Side-chain replacements in a minibinder against an ArsR family regulator

The target was an ArsR family transcriptional regulator from Zavarzinia, or possibly one domain of it: MSGIAQAWTAALRITMLRLLEGLPGRAANESILTDGVRAYAIMASRDQIAAQLAWLDEAGLVTSEEVGGLTLATLTQRGVDVAQGIAQHPGVKRPSPKA

The starting design was a minibinder of 88 residues: SPEKEKEIKELEKQIRAYQYQINAGREMLEEKEKRLERLKQRRESGEDVEEEIRRLEREIETKKFLLSLFEKHYKNAKEELEALKKQS

Here is the predicted structure of the unmutated complex.
């Protein structure tokens, strides 16, 4: 994966985690996430969102469940910690470090 | 047909999940709006709470945006469900 594609993917992942962190139950399906990331100028396709949900699940940052034919993702505690900048994950962009 | 009935059941599950998220989101917003009103009253009495007000206002706007996404998808799912039922 090129450095630009890696950076874009890492930004998409943190954006998804931050959206989830702000929701009741810290959960949302892929349709909500697709629309949600566009508010942050990330134009991810539905397929790209689904791929990143699978990656986040494998990484232990979300759990997944099929609800109504859509994948519902819920943050794990580690996913919450990464979204808040308390923990790090190499495939997820960090919040900008300020002094 | 069995495929249409499955599609209806899946859509009904989506609608229930959206409704749960909408109800929870509205409740959360109501609490934050009450807290914002109390902070504004403290400002009127002379207390320095401008940063707390700005932070809470930003949080409310983000929650309203997310709630609007759930409401949009809820509405779309209900319209699709009605269309499917009319085809029966």
């Amino acid at each position: 994966m090129s450095g630009i594609a890696q950076a874009w993917t890492a930004a998409l992942r943190i954006t998804m985690l931050r959206l989830l962190e702000g929701l009741p139950g810290r959960a949302a399906n892929e349709s909500i996430l697709t629309d949600g990331v566009r508010a942050y100028a990330i134009m991810a396709s539905r397929d790209q969102i689904a791929a990143q949900l699978a990656w986040l699940d494998e990484a232990g940052l979300v759990t997944s469940e099929e609800v109504g034919g859509l994948t519902l993702a819920t943050l794990t505690q580690r996913g919450v910690d990464v979204a808040q900048g308390i923990a790090q994950h190499p495939g997820v962009k960090r919040p900008s470090p300020k002094a | 047909s069995p495929e249409k009935e499955k599609e209806i059941k899946e859509l009904e599950k989506q609608i229930r999940a959206y409704q749960y998220q909408i109800n929870a989101g509205r409740e959360m917003l109501e609490e934050k709006e009450k807290r914002l009103e109390r902070l504004k009253q403290r400002r009127e009495s002379g207390e320095d709470v401008e940063e707390e007000i700005r932070r809470l206002e930003r949080e409310i706007e983000t929650k309203k945006f997310l709630l609007s996404l759930f409401e949009k998808h809820y509405k779309n799912a209900k319209e699709e469900l009605e269309a499917l039922k009319k085809q029966s």

The site on the target included a helical surface bearing L19, G22, I32, D35, G36, A39 and Y40, a strand containing A27 and N29, and loops around P24 and G68. Two binder helices lay against it. All structures and effects on binding were computed, not measured, and came from a model that predicted each complex and scored its interface. Each variant was built on and compared with the baseline, the best design up to that point.

The first variant combined M28N and L69I. Binder M28, in the first helix, had rested on target P24, and binder L69, in the second, on target D35. The pair was far inferior by the score. N28 made no stable contact, I69 touched target I32 and D35, and binder Q14 lost its hydrogen bond and packing with target G68. Neither replacement could be blamed separately.

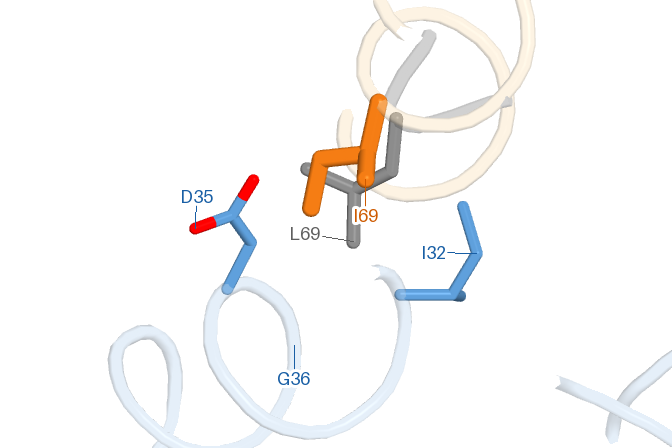
L69I beside target I32, D35 and G36, with the old side chain gray, the new one orange and the target blue. These views use one predicted model apiece and draw its polar contacts as dashes; the description keeps to bonds found in a majority of the models.

L69I was then made alone, again replacing the leucine against target D35. It was inferior, though less so than the pair. Isoleucine reached target I32 as well as D35, but binder Q14 no longer lay against target G68. Branching close to the backbone may have suited the helix poorly and shifted the binder.

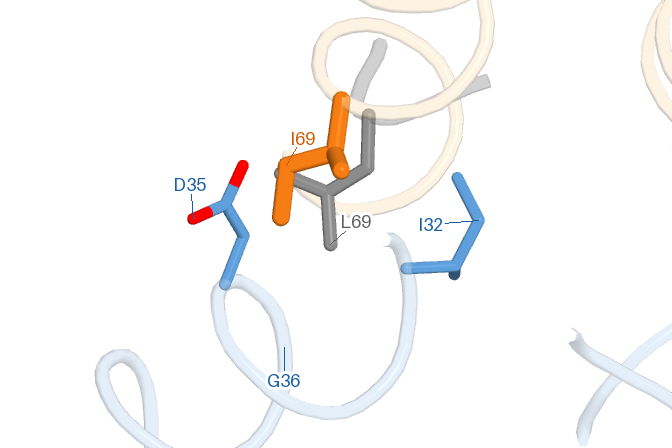
L69I beside target I32, D35 and G36.

A17L enlarged a first-helix alanine that only grazed target V67. The score was essentially unchanged, and alanine was kept. Leucine met target L72 and binder Q14 gained a hydrogen bond to target N29, but binder E10 and Q14 lost their bonds to the backbone of target G69 and G68. Gains and losses apparently cancelled.

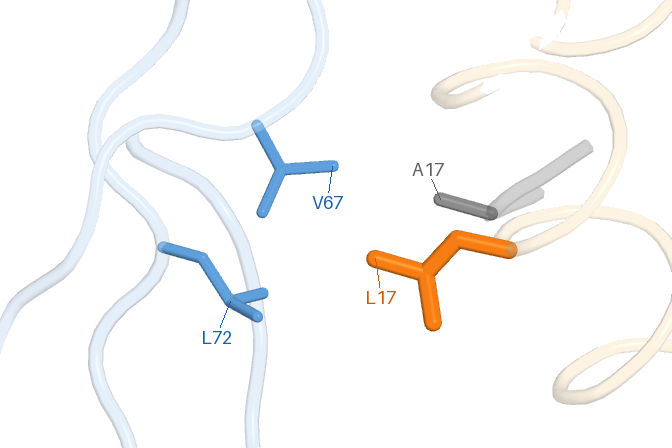
A17L with target V67 and L72.

Q21F replaced a first-helix glutamine that hydrogen-bonded to the backbone of target A27. This variant proved far inferior. It could not be placed reliably on the target, plausibly because a bulky ring unable to make that bond did not belong beside exposed backbone.

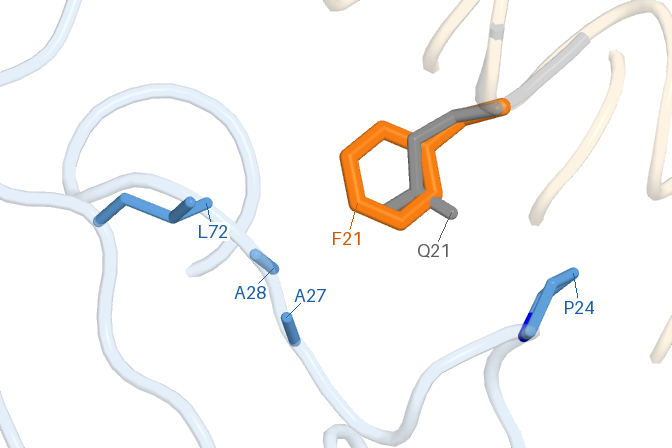
Q21F, laid onto the earlier design's pose, with target P24, A27, A28 and L72.

K13A shortened a first-helix lysine that lay against target G68. The variant was superior by the score and became the baseline. Alanine only brushed target V67 and G68, and binder E10 lost its hydrogen bond to target G69. The contacts did not explain the gain, although removing a long, charged chain may have eased the fit against the loop.

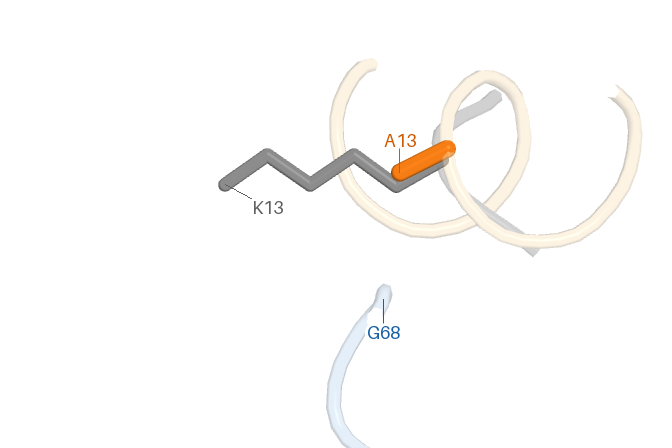
K13A beside target G68.

E51A removed a second-helix charge that had no persistent contact with the target. The result was level with the baseline and was not adopted. Alanine made no lasting contact either, as expected of a position outside the interface.

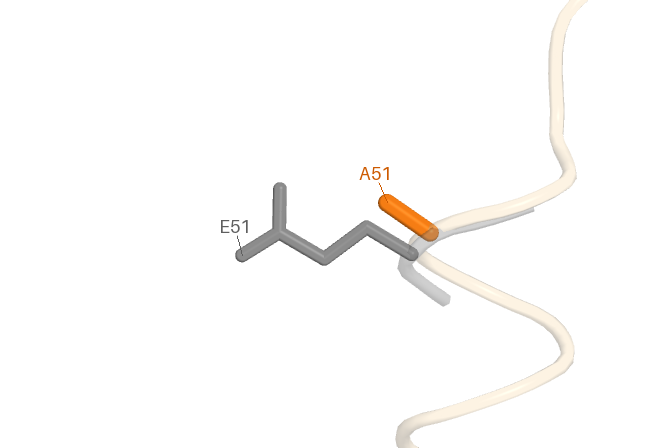
E51A, with no target residue near enough to be drawn.

Y18K replaced a first-helix tyrosine that hydrogen-bonded to target N29 and leaned on target I32. By the score it was far inferior, and no dependable arrangement of the complex emerged. A flexible, charged lysine probably could not reproduce a hydroxyl held in place by a rigid ring.

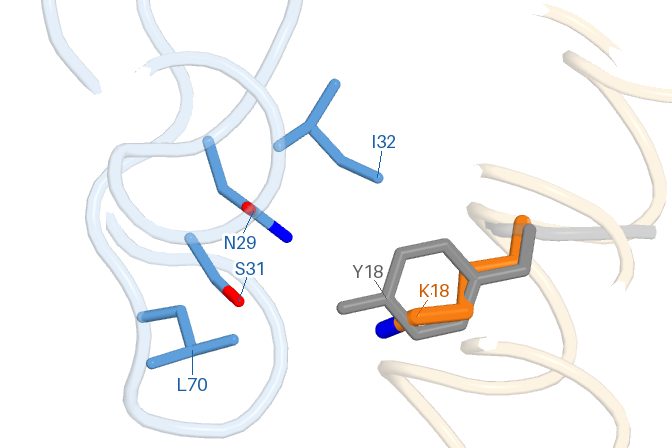
Y18K with target N29, S31, I32 and L70.

A24G and T62F were introduced together. Binder A24, in the first helix, had sat against target P24, while binder T62, in the second, scarcely reached target Y40. The score hardly moved, and the baseline stood. Glycine nearly lost P24, whereas phenylalanine settled on target L19, and binder Q21, F65 and L66 gained packing. Opposing effects may have been concealed.

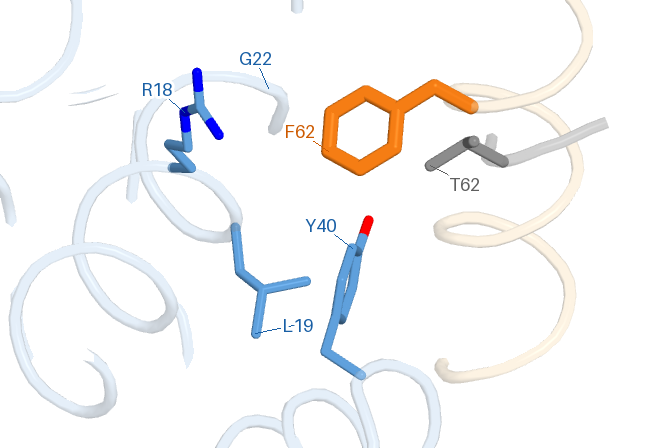
T62F with target R18, L19, G22 and Y40.

The next variant paired T62F, at the threonine grazing target Y40, with E51A, away from the interface. It was superior, and both replacements entered the baseline alongside K13A. F62 again met target L19, while binder F65 and L69 gained contact with target G36, and binder L66 with target G22. Since E51A alone had been neutral, the likely cause was the ring covering a hydrophobic patch that threonine had left open.

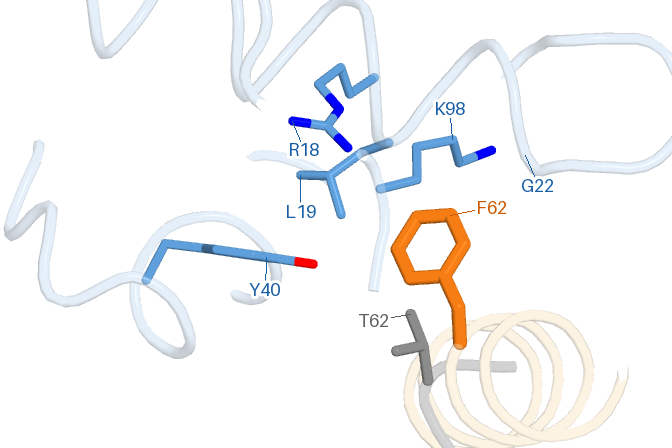
T62F with target R18, L19, G22, Y40 and K98.

F65R and L66Y altered neighbours in the second helix. F65 had covered target G36, A39 and Y40, and L66 had covered target L19, G22 and L23. The combination was far inferior and left the binder's placement uncertain. A charge on this largely nonpolar surface, crowding by tyrosine, or both could have been responsible.

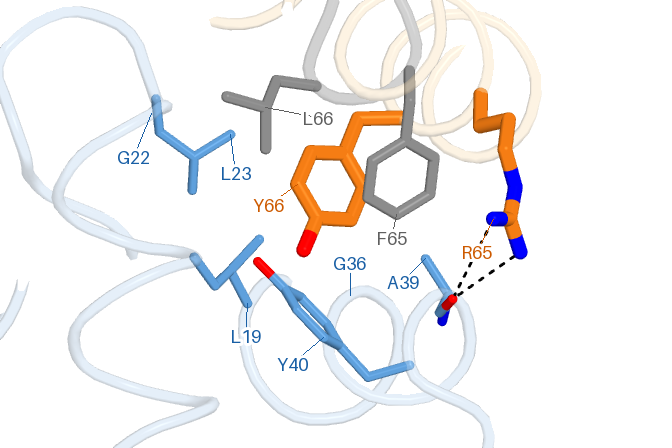
L66Y and F65R with target L19, G22, L23, G36, A39 and Y40.

M28N, removing the methionine on target P24, was combined with E82A, at a second-helix position without stable contact. The variant was comparable to the baseline and was not retained. Neither new residue engaged the target, suggesting that methionine was dispensable here. The contacts left unclear why M28N had earlier deepened the loss from L69I.

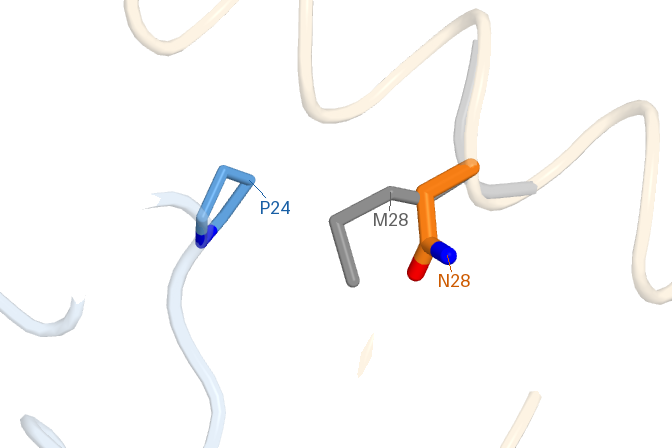
M28N beside target P24.

A24G alone removed the methyl group resting on target P24. The score marked it as inferior. Glycine barely reached the proline and may also have loosened the helix. Such a cost could have masked the benefit of T62F when the two were combined.

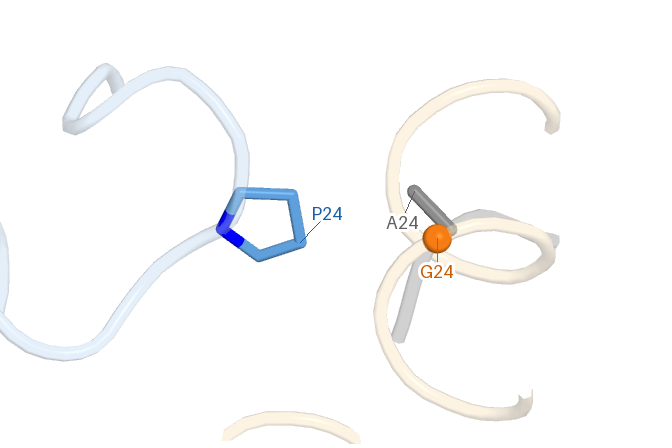
A24G beside target P24.

A13Y and H73V changed both helices. Binder A13 had skimmed target V67 and G68, whereas binder H73 had touched target S31 and I32 and hydrogen-bonded to target D35. This pair was far inferior, with no trustworthy placement. Tyrosine may have crowded the loop, and valine could not make histidine's bond, but the effects were not separated.

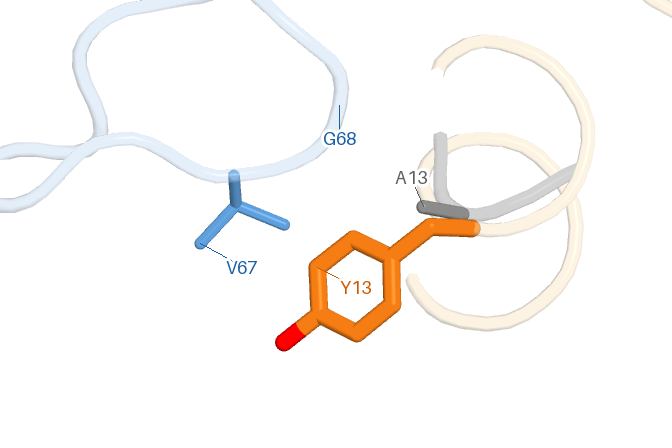
A13Y, laid onto the earlier design's pose, with target V67 and G68.

F65V removed the ring spanning target G36, A39 and Y40. It was inferior to the baseline. Valine kept only Y40, which binder F62 now also touched, and was presumably too short to cover the shallow surface formed by glycine and alanine.

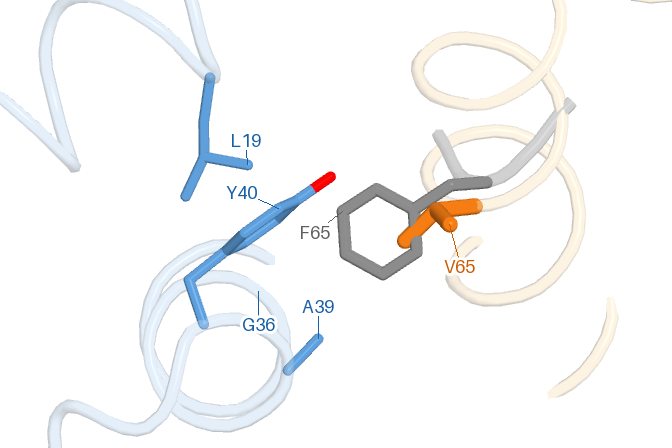
F65V with target L19, G36, A39 and Y40.

K72M exchanged the second-helix lysine, salt-bridged to target D35, for an uncharged chain of similar size. An inferior score followed. Methionine hardly touched D35, and binder F65 and L69 both lost target G36, suggesting that the charge pair also held the neighbouring packing in place.

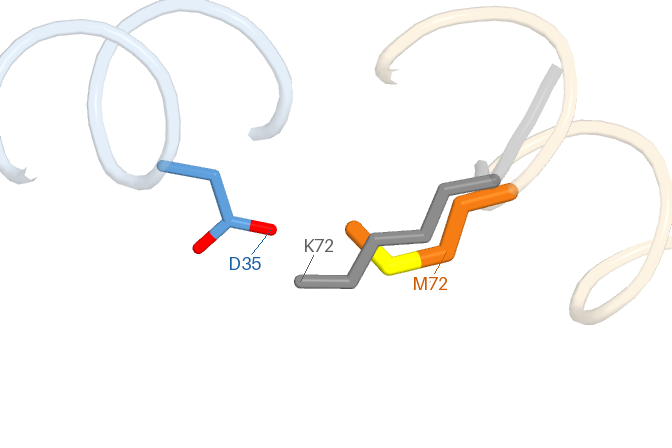
K72M beside target D35.

R58L replaced a second-helix arginine lying against the target's terminal A99. It made no appreciable difference, and arginine stayed. Leucine found no steady partner, so this peripheral contact probably contributed little.

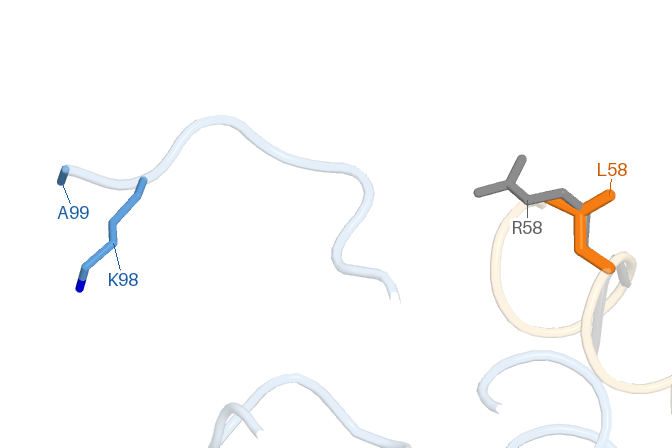
R58L with target K98 and A99.

F65W enlarged the ring over target G36, A39 and Y40, while K72R replaced the lysine paired with target D35. Together they were inferior by the score. Tryptophan traded target Y40 for L19, arginine formed no stable contact, and binder L69 lost target D35 and G36. Preserving aromaticity and charge apparently did not preserve the geometry, though either replacement could have caused the loss.

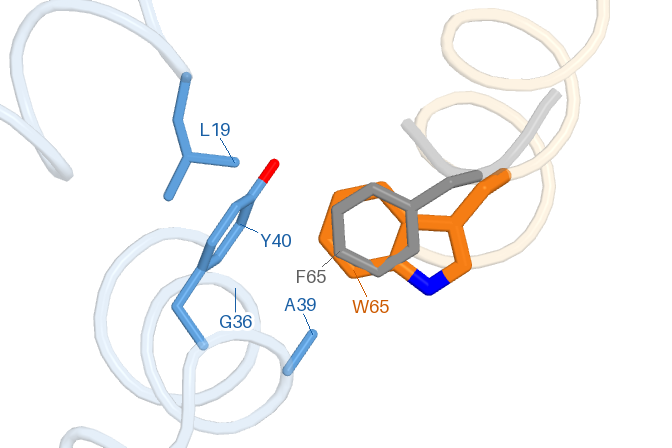
F65W with target L19, G36, A39 and Y40.

Y18F removed only the hydroxyl from the tyrosine that bonded to target N29 and lay on target I32. The variant was far inferior. The ring stayed on I32, but the hydrogen bond vanished and binder L69 lost target G36. Together with Y18K, this pointed to the precisely placed hydroxyl as the important feature.

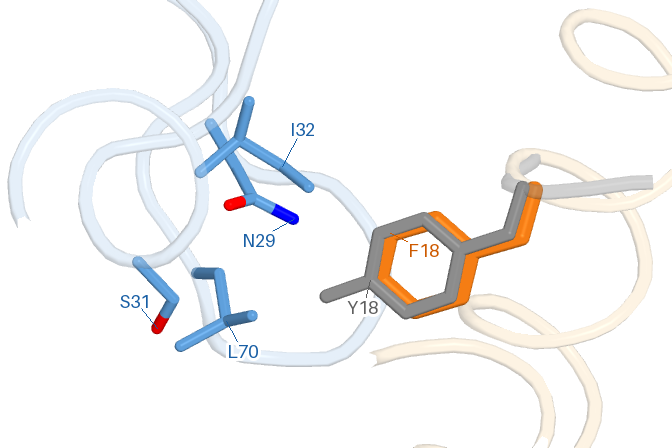
Y18F with target N29, S31, I32 and L70.

The best design carried K13A, E51A and T62F, had a confidently predicted interface, and was far superior to the start by the score: SPEKEKEIKELEAQIRAYQYQINAGREMLEEKEKRLERLKQRRESGEDVEAEIRRLEREIEFKKFLLSLFEKHYKNAKEELEALKKQS

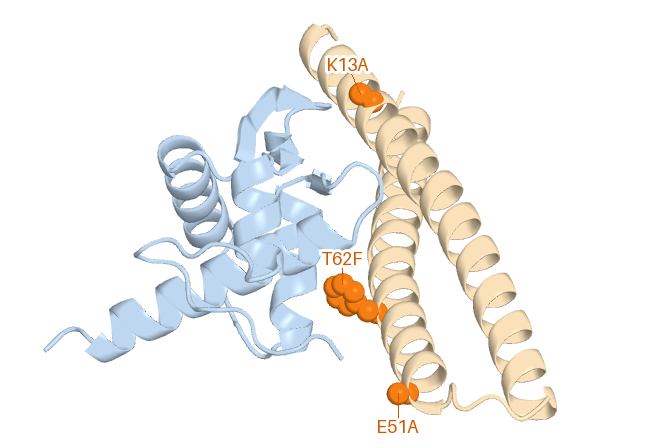
The final complex, with the target pale blue, the binder pale orange, and the side chains changed by K13A, E51A and T62F as orange spheres.

The predictions favored a binder that combined well-placed polar groups with broad hydrophobic cover. In the first helix, they called for tyrosine at 18 to bond with target N29, glutamine at 21 for the backbone of target P24 and A27, and alanine at 13 and 24 beside the target's loops. In the second, they favored phenylalanine at 62 over target L19, phenylalanine at 65 across target G36, A39 and Y40, leucine at 69, and lysine at 72 opposite target D35. Binder L66 and H73 also lay within the interface but were changed only in pairs, and Q14 and F70 made contacts but were never replaced. Binder positions 51, 58 and probably 82 were tolerant. Predicted binding suffered when the polar contacts at 18, 21 or 72 were removed, when 24 or 65 was made smaller, or when isoleucine was placed at 69.